The binding site on YrkI, a putative sulfur carrier protein from Bacillus subtilis, poses a problem of mixed chemistry. Its helices and loops place nonpolar side chains beside lysines and aspartates, so a binder must cover a greasy surface while accommodating charges of both signs.

Target sequence: MKSDKVLDAKGLACPMPIVRTKKAMNELESGQILEVHATDKGAKNDLTAWSKSGGHDLLEQTDEGDILKFWIQKG

Starting antibody Fv: VH: QVQLVQSGAEVKKPGSSVKVSCKASGYQNVFDLISWVRQAPGQGLEWMGRILPFSDHINYAQKFQGRVTITADKSTSTAYMELSSLRSEDTAVYYCAREEFYDSDEPTNEYWGQGTTVTVSS VL: QSVLTQPPSASGTPGQRVTISCSGSSSKFRILDVNWYQQLPGTAPKLLIYDDTNRPRGVPDRFSGSKSGTSASLAISGLQSEDEADYYCAAWDIRLDEEVFGGGIKLTVL

All structures were computed, and changes in binding were judged from those models rather than by experiment. The prefixes H: and L: mark the binder's heavy and light chains, each numbered sequentially; unprefixed residues belong to the target. Each design was made from and compared with the baseline, the best variant up to that point.

## Design 1

The swap H:N109->D changed a CDR-H3 residue with no steady target contact. Predicted binding was essentially unchanged, and the starting design remained the baseline. The aspartate also formed no lasting contact, which probably explains why its charge mattered little.

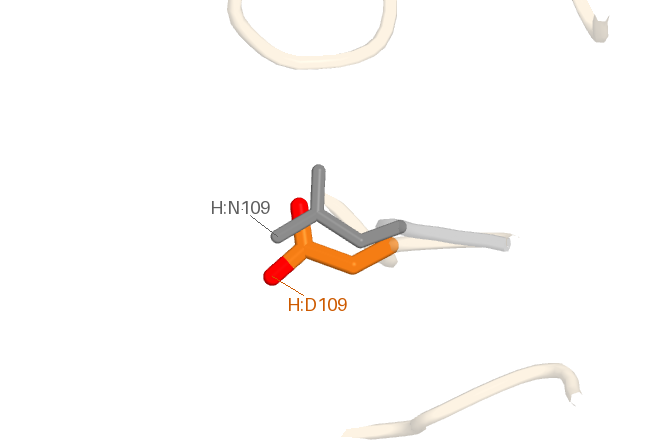
H:N109->D, with the old side chain gray and the new one orange; target residues, blue in close-ups, are too distant to appear here. Dashes in these pictures mark polar contacts in a single prediction; only those that persist from model to model count as bonds in the text.

## Design 2

H:L33->I replaced a CDR-H1 leucine that only grazed C14 and P15. The calculation favored this design, which became the baseline. Isoleucine packed against P15, suggesting that branching nearer the backbone fitted this target loop better.

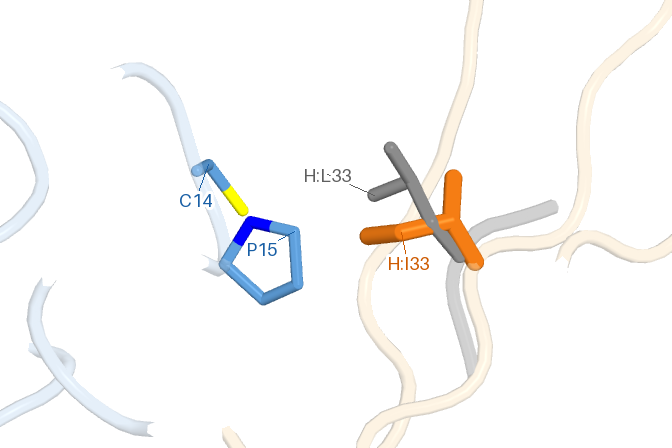
H:L33->I beside C14 and P15.

## Design 3

H:F31->W/H:D103->F altered a CDR-H1 ring lying against I18, V19, K22 and W50, and a CDR-H3 aspartate salt-bridged to K22. A large predicted loss followed, and both swaps were dropped. The binder could not be placed reliably. Added bulk or the missing charge could have been responsible.

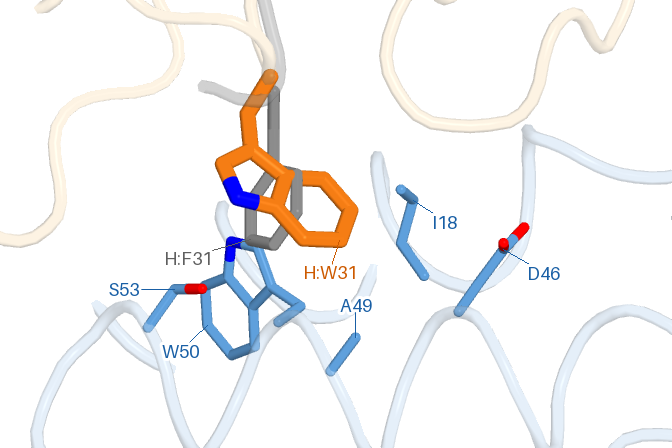
H:F31->W near I18, D46, A49, W50 and S53, with the old binder overlaid on the new pose.

## Design 4

In H:F54->L/H:D103->A, the original CDR-H2 phenylalanine contacted I18, A49, W50 and S53, while the aspartate paired with K22. The design was strongly disfavored by the calculation and was not kept. In a different pose, H:L54 reached only A49 and H:A103 merely brushed K22. Trimming both side chains may have left too little to hold the previous orientation.

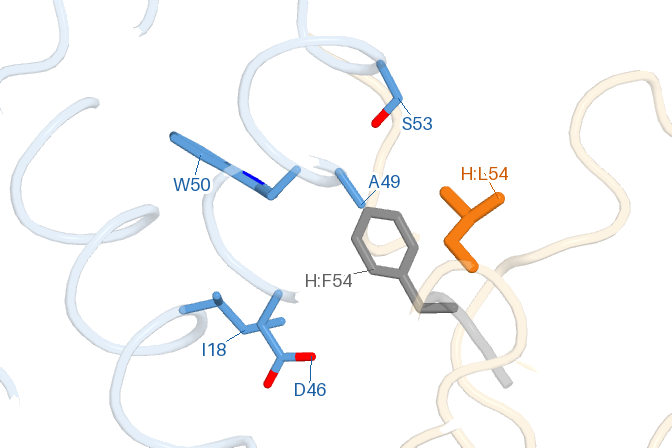
H:F54->L with I18, D46, A49, W50 and S53.

## Design 5

H:D103->A/H:E110->V removed the acid paired with K22 and another CDR-H3 acid that had no stable target partner. It underperformed in silico, leaving the baseline in place. The binder adopted another pose, with H:A103 against W50 and making a backbone hydrogen bond to the target's H56. Loss of the salt bridge plausibly allowed the move, although neither swap was tested alone.

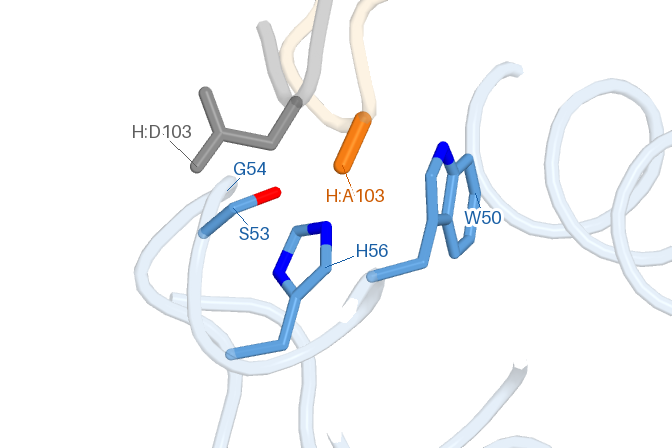
H:D103->A near the target's W50, S53, G54 and H56, with the old binder overlaid on the new pose.

## Design 6

H:F54->L/H:H57->R changed the ring contacting I18, A49, W50 and S53, plus a CDR-H2 histidine that lay against C14, G42 and D46 and hydrogen-bonded to D46. The result was a predicted loss, so the baseline stood.

Leucine retained A49 and W50, while arginine kept C14 and G42 and formed salt bridges with D40 and D46. Elsewhere, polar contacts to K23 and N26 appeared, but H:F31 lost W50 and H:R50 lost C14. The added charge pairs apparently did not make up for the lost packing.

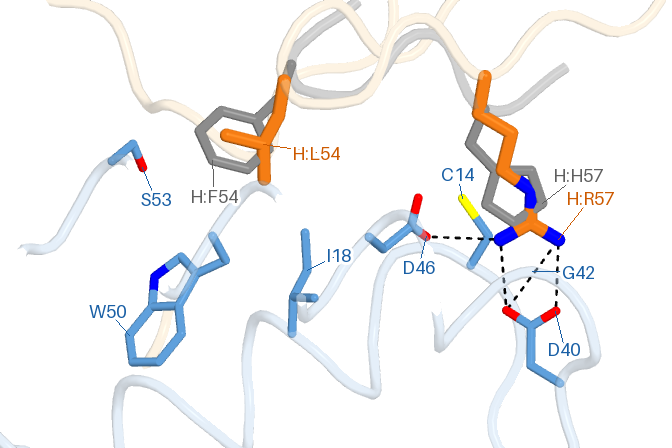
H:F54->L/H:H57->R among C14, I18, D40, G42, D46, W50 and S53.

## Design 7

H:F31->H/H:I33->T put polar side chains where phenylalanine had met I18, V19, K22 and W50 and isoleucine had met P15. The calculation strongly disfavored the pair, and it was set aside. No trustworthy pose emerged, so a mismatch with this largely nonpolar surface is only a possible explanation.

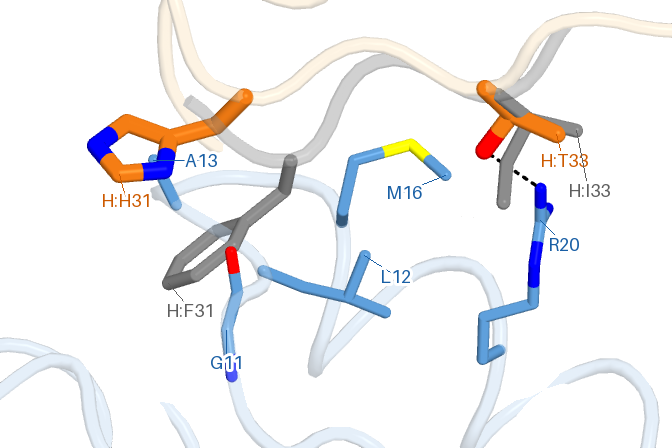
H:F31->H/H:I33->T near G11, L12, A13, M16 and R20, with the old binder overlaid on the new pose.

## Design 8

H:V30->E/H:F101->Y replaced a CDR-H1 valine without steady target contact and a CDR-H3 ring resting on P15 and M16. This design outperformed the baseline in silico, and both swaps were carried forward.

H:E30 formed a salt bridge with K22, H:Y101 preserved the ring's contacts, and H:D105 gained a salt bridge with K23. Pairing acids with the neighboring helical lysines is a likely reason, but the contributions of the swaps were not separated.

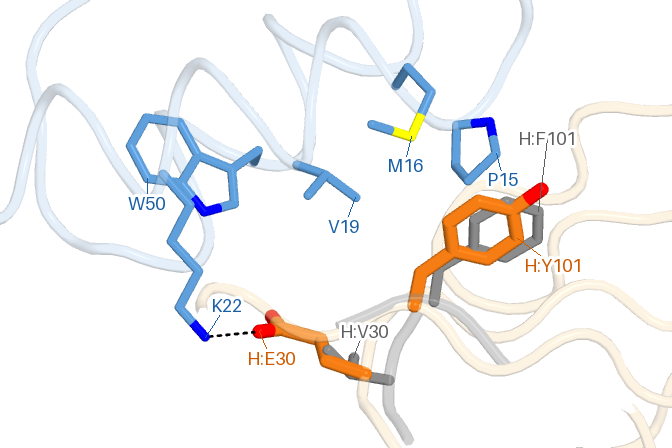
H:V30->E/H:F101->Y with P15, M16, V19, K22 and W50.

## Design 9

H:R50->L removed a CDR-H2 arginine that leaned on C14 and hydrogen-bonded to its backbone. The prediction was about level, and arginine was retained. Leucine contacted P15 in a shifted pose, where H:F31 traded I18 and V19 for A49, S53 and G54, and H:E30 lost its salt bridge. The new packing may have offset these losses.

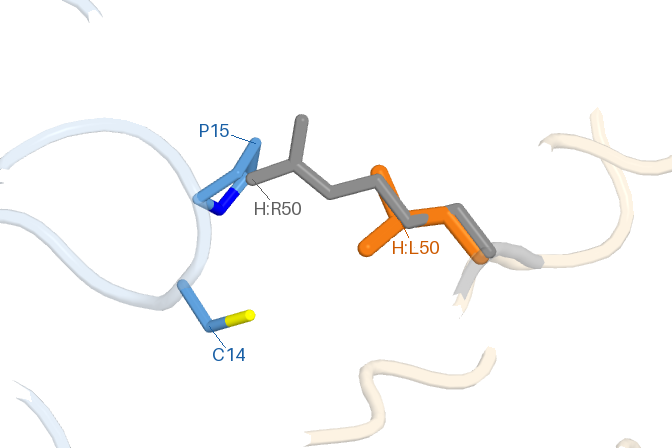
H:R50->L beside C14 and P15, with the old binder overlaid on the new pose.

## Design 10

On its own, H:F31->W enlarged the ring seated among I18, V19, K22 and W50. The predicted loss was large, and phenylalanine stayed. Tryptophan kept those contacts except V19. The bridge from H:E30 to K22 also disappeared, as did packing of H:R50 on C14 and H:L52 on P15. The larger ring probably could not fit without disturbing its neighbors.

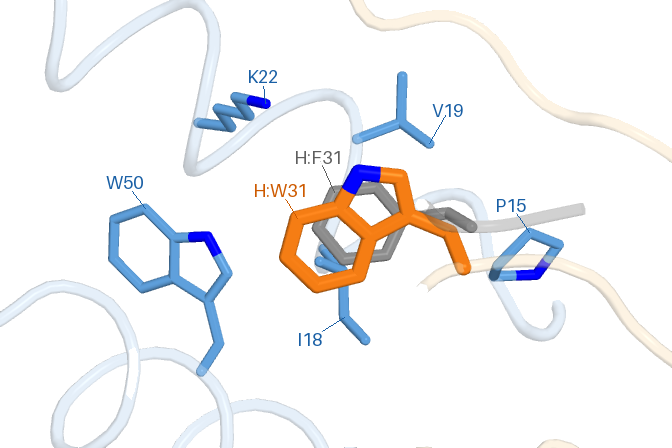
H:F31->W among P15, I18, V19, K22 and W50.

## Design 11

H:F31->Y/L:I94->Q added a hydroxyl to the same ring and replaced a CDR-L3 isoleucine that skimmed G11. The design underperformed by a wide margin in silico and was discarded. The pose changed: tyrosine lay against A49, W50 and S53 with a backbone hydrogen bond to K22, while glutamine touched the target's L12 and hydrogen-bonded to the K10 backbone. The hydroxyl may have suited the original nonpolar seat poorly, though the light-chain swap could also have contributed.

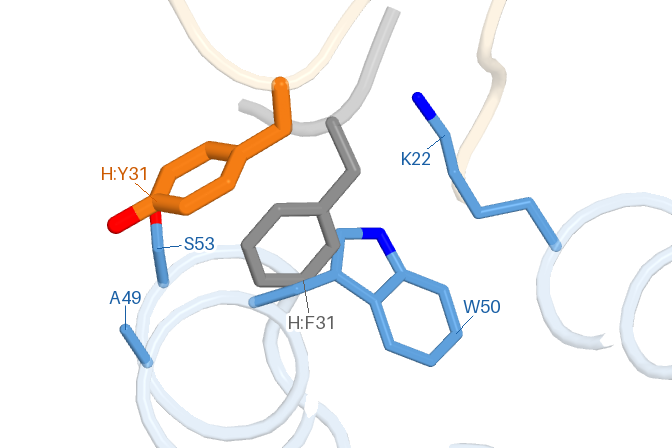
H:F31->Y near K22, A49, W50 and S53, with the old binder overlaid on the new pose.

## Design 12

H:F54->L/H:D103->A was applied to the current baseline, where the phenylalanine contacted I18, A49 and W50 and the aspartate lightly touched K22, K23 and N26. It produced a predicted gain and became the baseline. Leucine packed against W50 and alanine against K22 and K23, although H:L52 lost P15.

The same pair had been strongly disfavored in design 4, which lacked only H:V30->E/H:F101->Y. With H:E30 now pairing with K22, the aspartate was probably dispensable, and alanine could lie along the nonpolar stems of the lysines. Which swap supplied the gain remained unresolved.

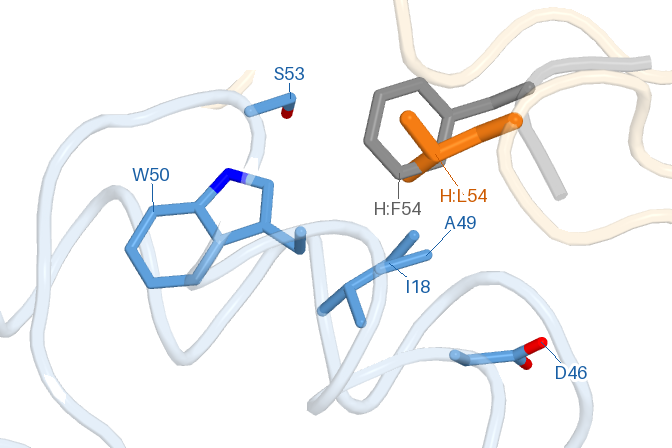
H:F54->L with I18, D46, A49, W50 and S53.

## Design 13

H:T108->L/L:F29->T altered CDR-H3 and CDR-L1 residues that made no persistent target contact. The calculation showed no clear preference, so neither swap was adopted. The replacements likewise did not engage the target, consistent with the neutral result.

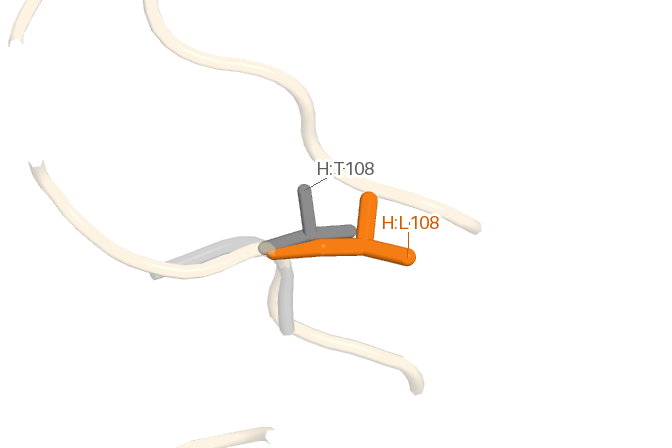
H:T108->L, with no target residue near enough to draw.

## Design 14

H:I34->A/L:P56->A changed CDR-H1 and CDR-L2 residues that also lacked persistent target contact. A large predicted loss ruled out the pair, and the model found no dependable pose. Interface contacts did not explain this result; one possibility is that internal support for a binding loop was removed.

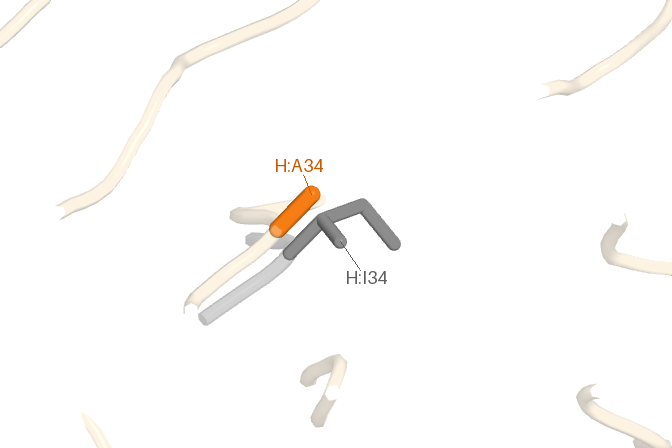
H:I34->A, with the old binder overlaid on the new pose and no target residue near enough to draw.

## Design 15

H:F31->A/H:A103->E removed the ring contacting I18, V19, K22 and W50 and replaced the alanine lying against K22 and K23. Predicted binding held about steady, and the baseline was kept. H:A31 only grazed P15, I18 and V19, whereas H:E103 contacted both lysines and salt-bridged to K22. That bridge may have compensated for lost packing, or position H:31 may tolerate a gap better than added bulk or polarity.

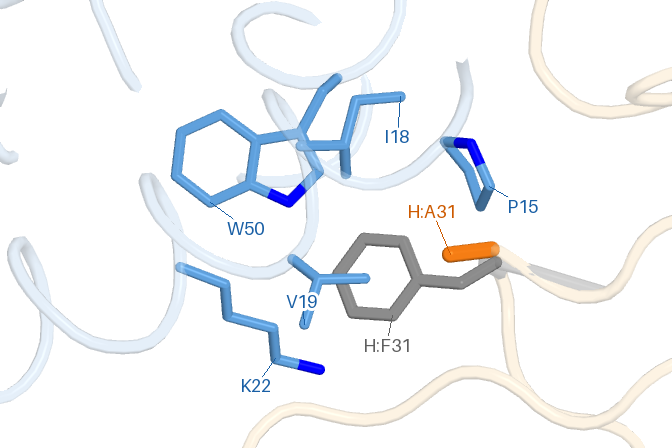
H:F31->A among P15, I18, V19, K22 and W50.

## Overall ranking and site preferences

Design 12 was the best overall, with a large predicted gain over the start and a confidently modelled interface. It carried H:V30->E/H:L33->I/H:F54->L/H:F101->Y/H:D103->A.

Final sequence: VH: QVQLVQSGAEVKKPGSSVKVSCKASGYQNEFDIISWVRQAPGQGLEWMGRILPLSDHINYAQKFQGRVTITADKSTSTAYMELSSLRSEDTAVYYCAREEYYASDEPTNEYWGQGTTVTVSS VL: QSVLTQPPSASGTPGQRVTISCSGSSSKFRILDVNWYQQLPGTAPKLLIYDDTNRPRGVPDRFSGSKSGTSASLAISGLQSEDEADYYCAAWDIRLDEEVFGGGIKLTVL

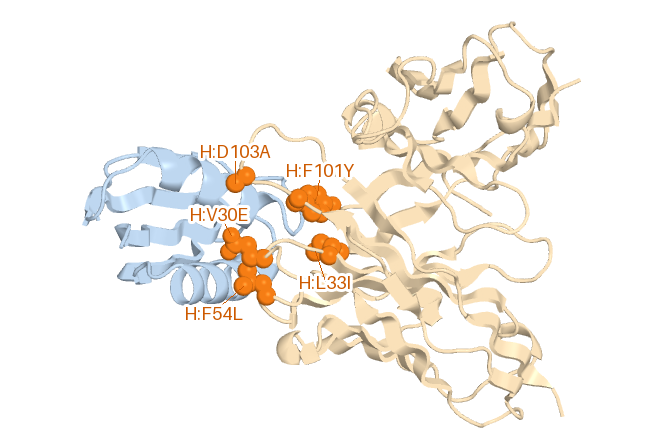
The final complex, with the target pale blue, the binder pale orange and side chains that differ from the start as orange spheres.

The predictions favored a mainly heavy-chain interface with closely fitted nonpolar packing: phenylalanine at H:31 against I18, V19, K22 and W50, isoleucine at H:33 on P15, and an aromatic ring at H:101 over P15 and M16. Acids at H:30 and H:105 paired with K22 and K23, respectively, and H:E30 also hydrogen-bonded to W50. Leucine at H:54 with alanine at H:103 was favored only once H:E30 and H:Y101 were present.

H:S55 and H:H57 supplied hydrogen bonds to D46, while H:R50, H:L52 and H:H57 gathered around C14 and L:W92 covered A13. These preferences were less well tested, and leucine was tolerated at H:50.

The calculations argued against tryptophan at H:31. Less directly, paired swaps argued against polar replacements at H:31 and H:33, leaving K22 without an acidic partner, trading packing for extra salt bridges, and trimming H:I34 and L:P56 together despite their lack of steady target contact.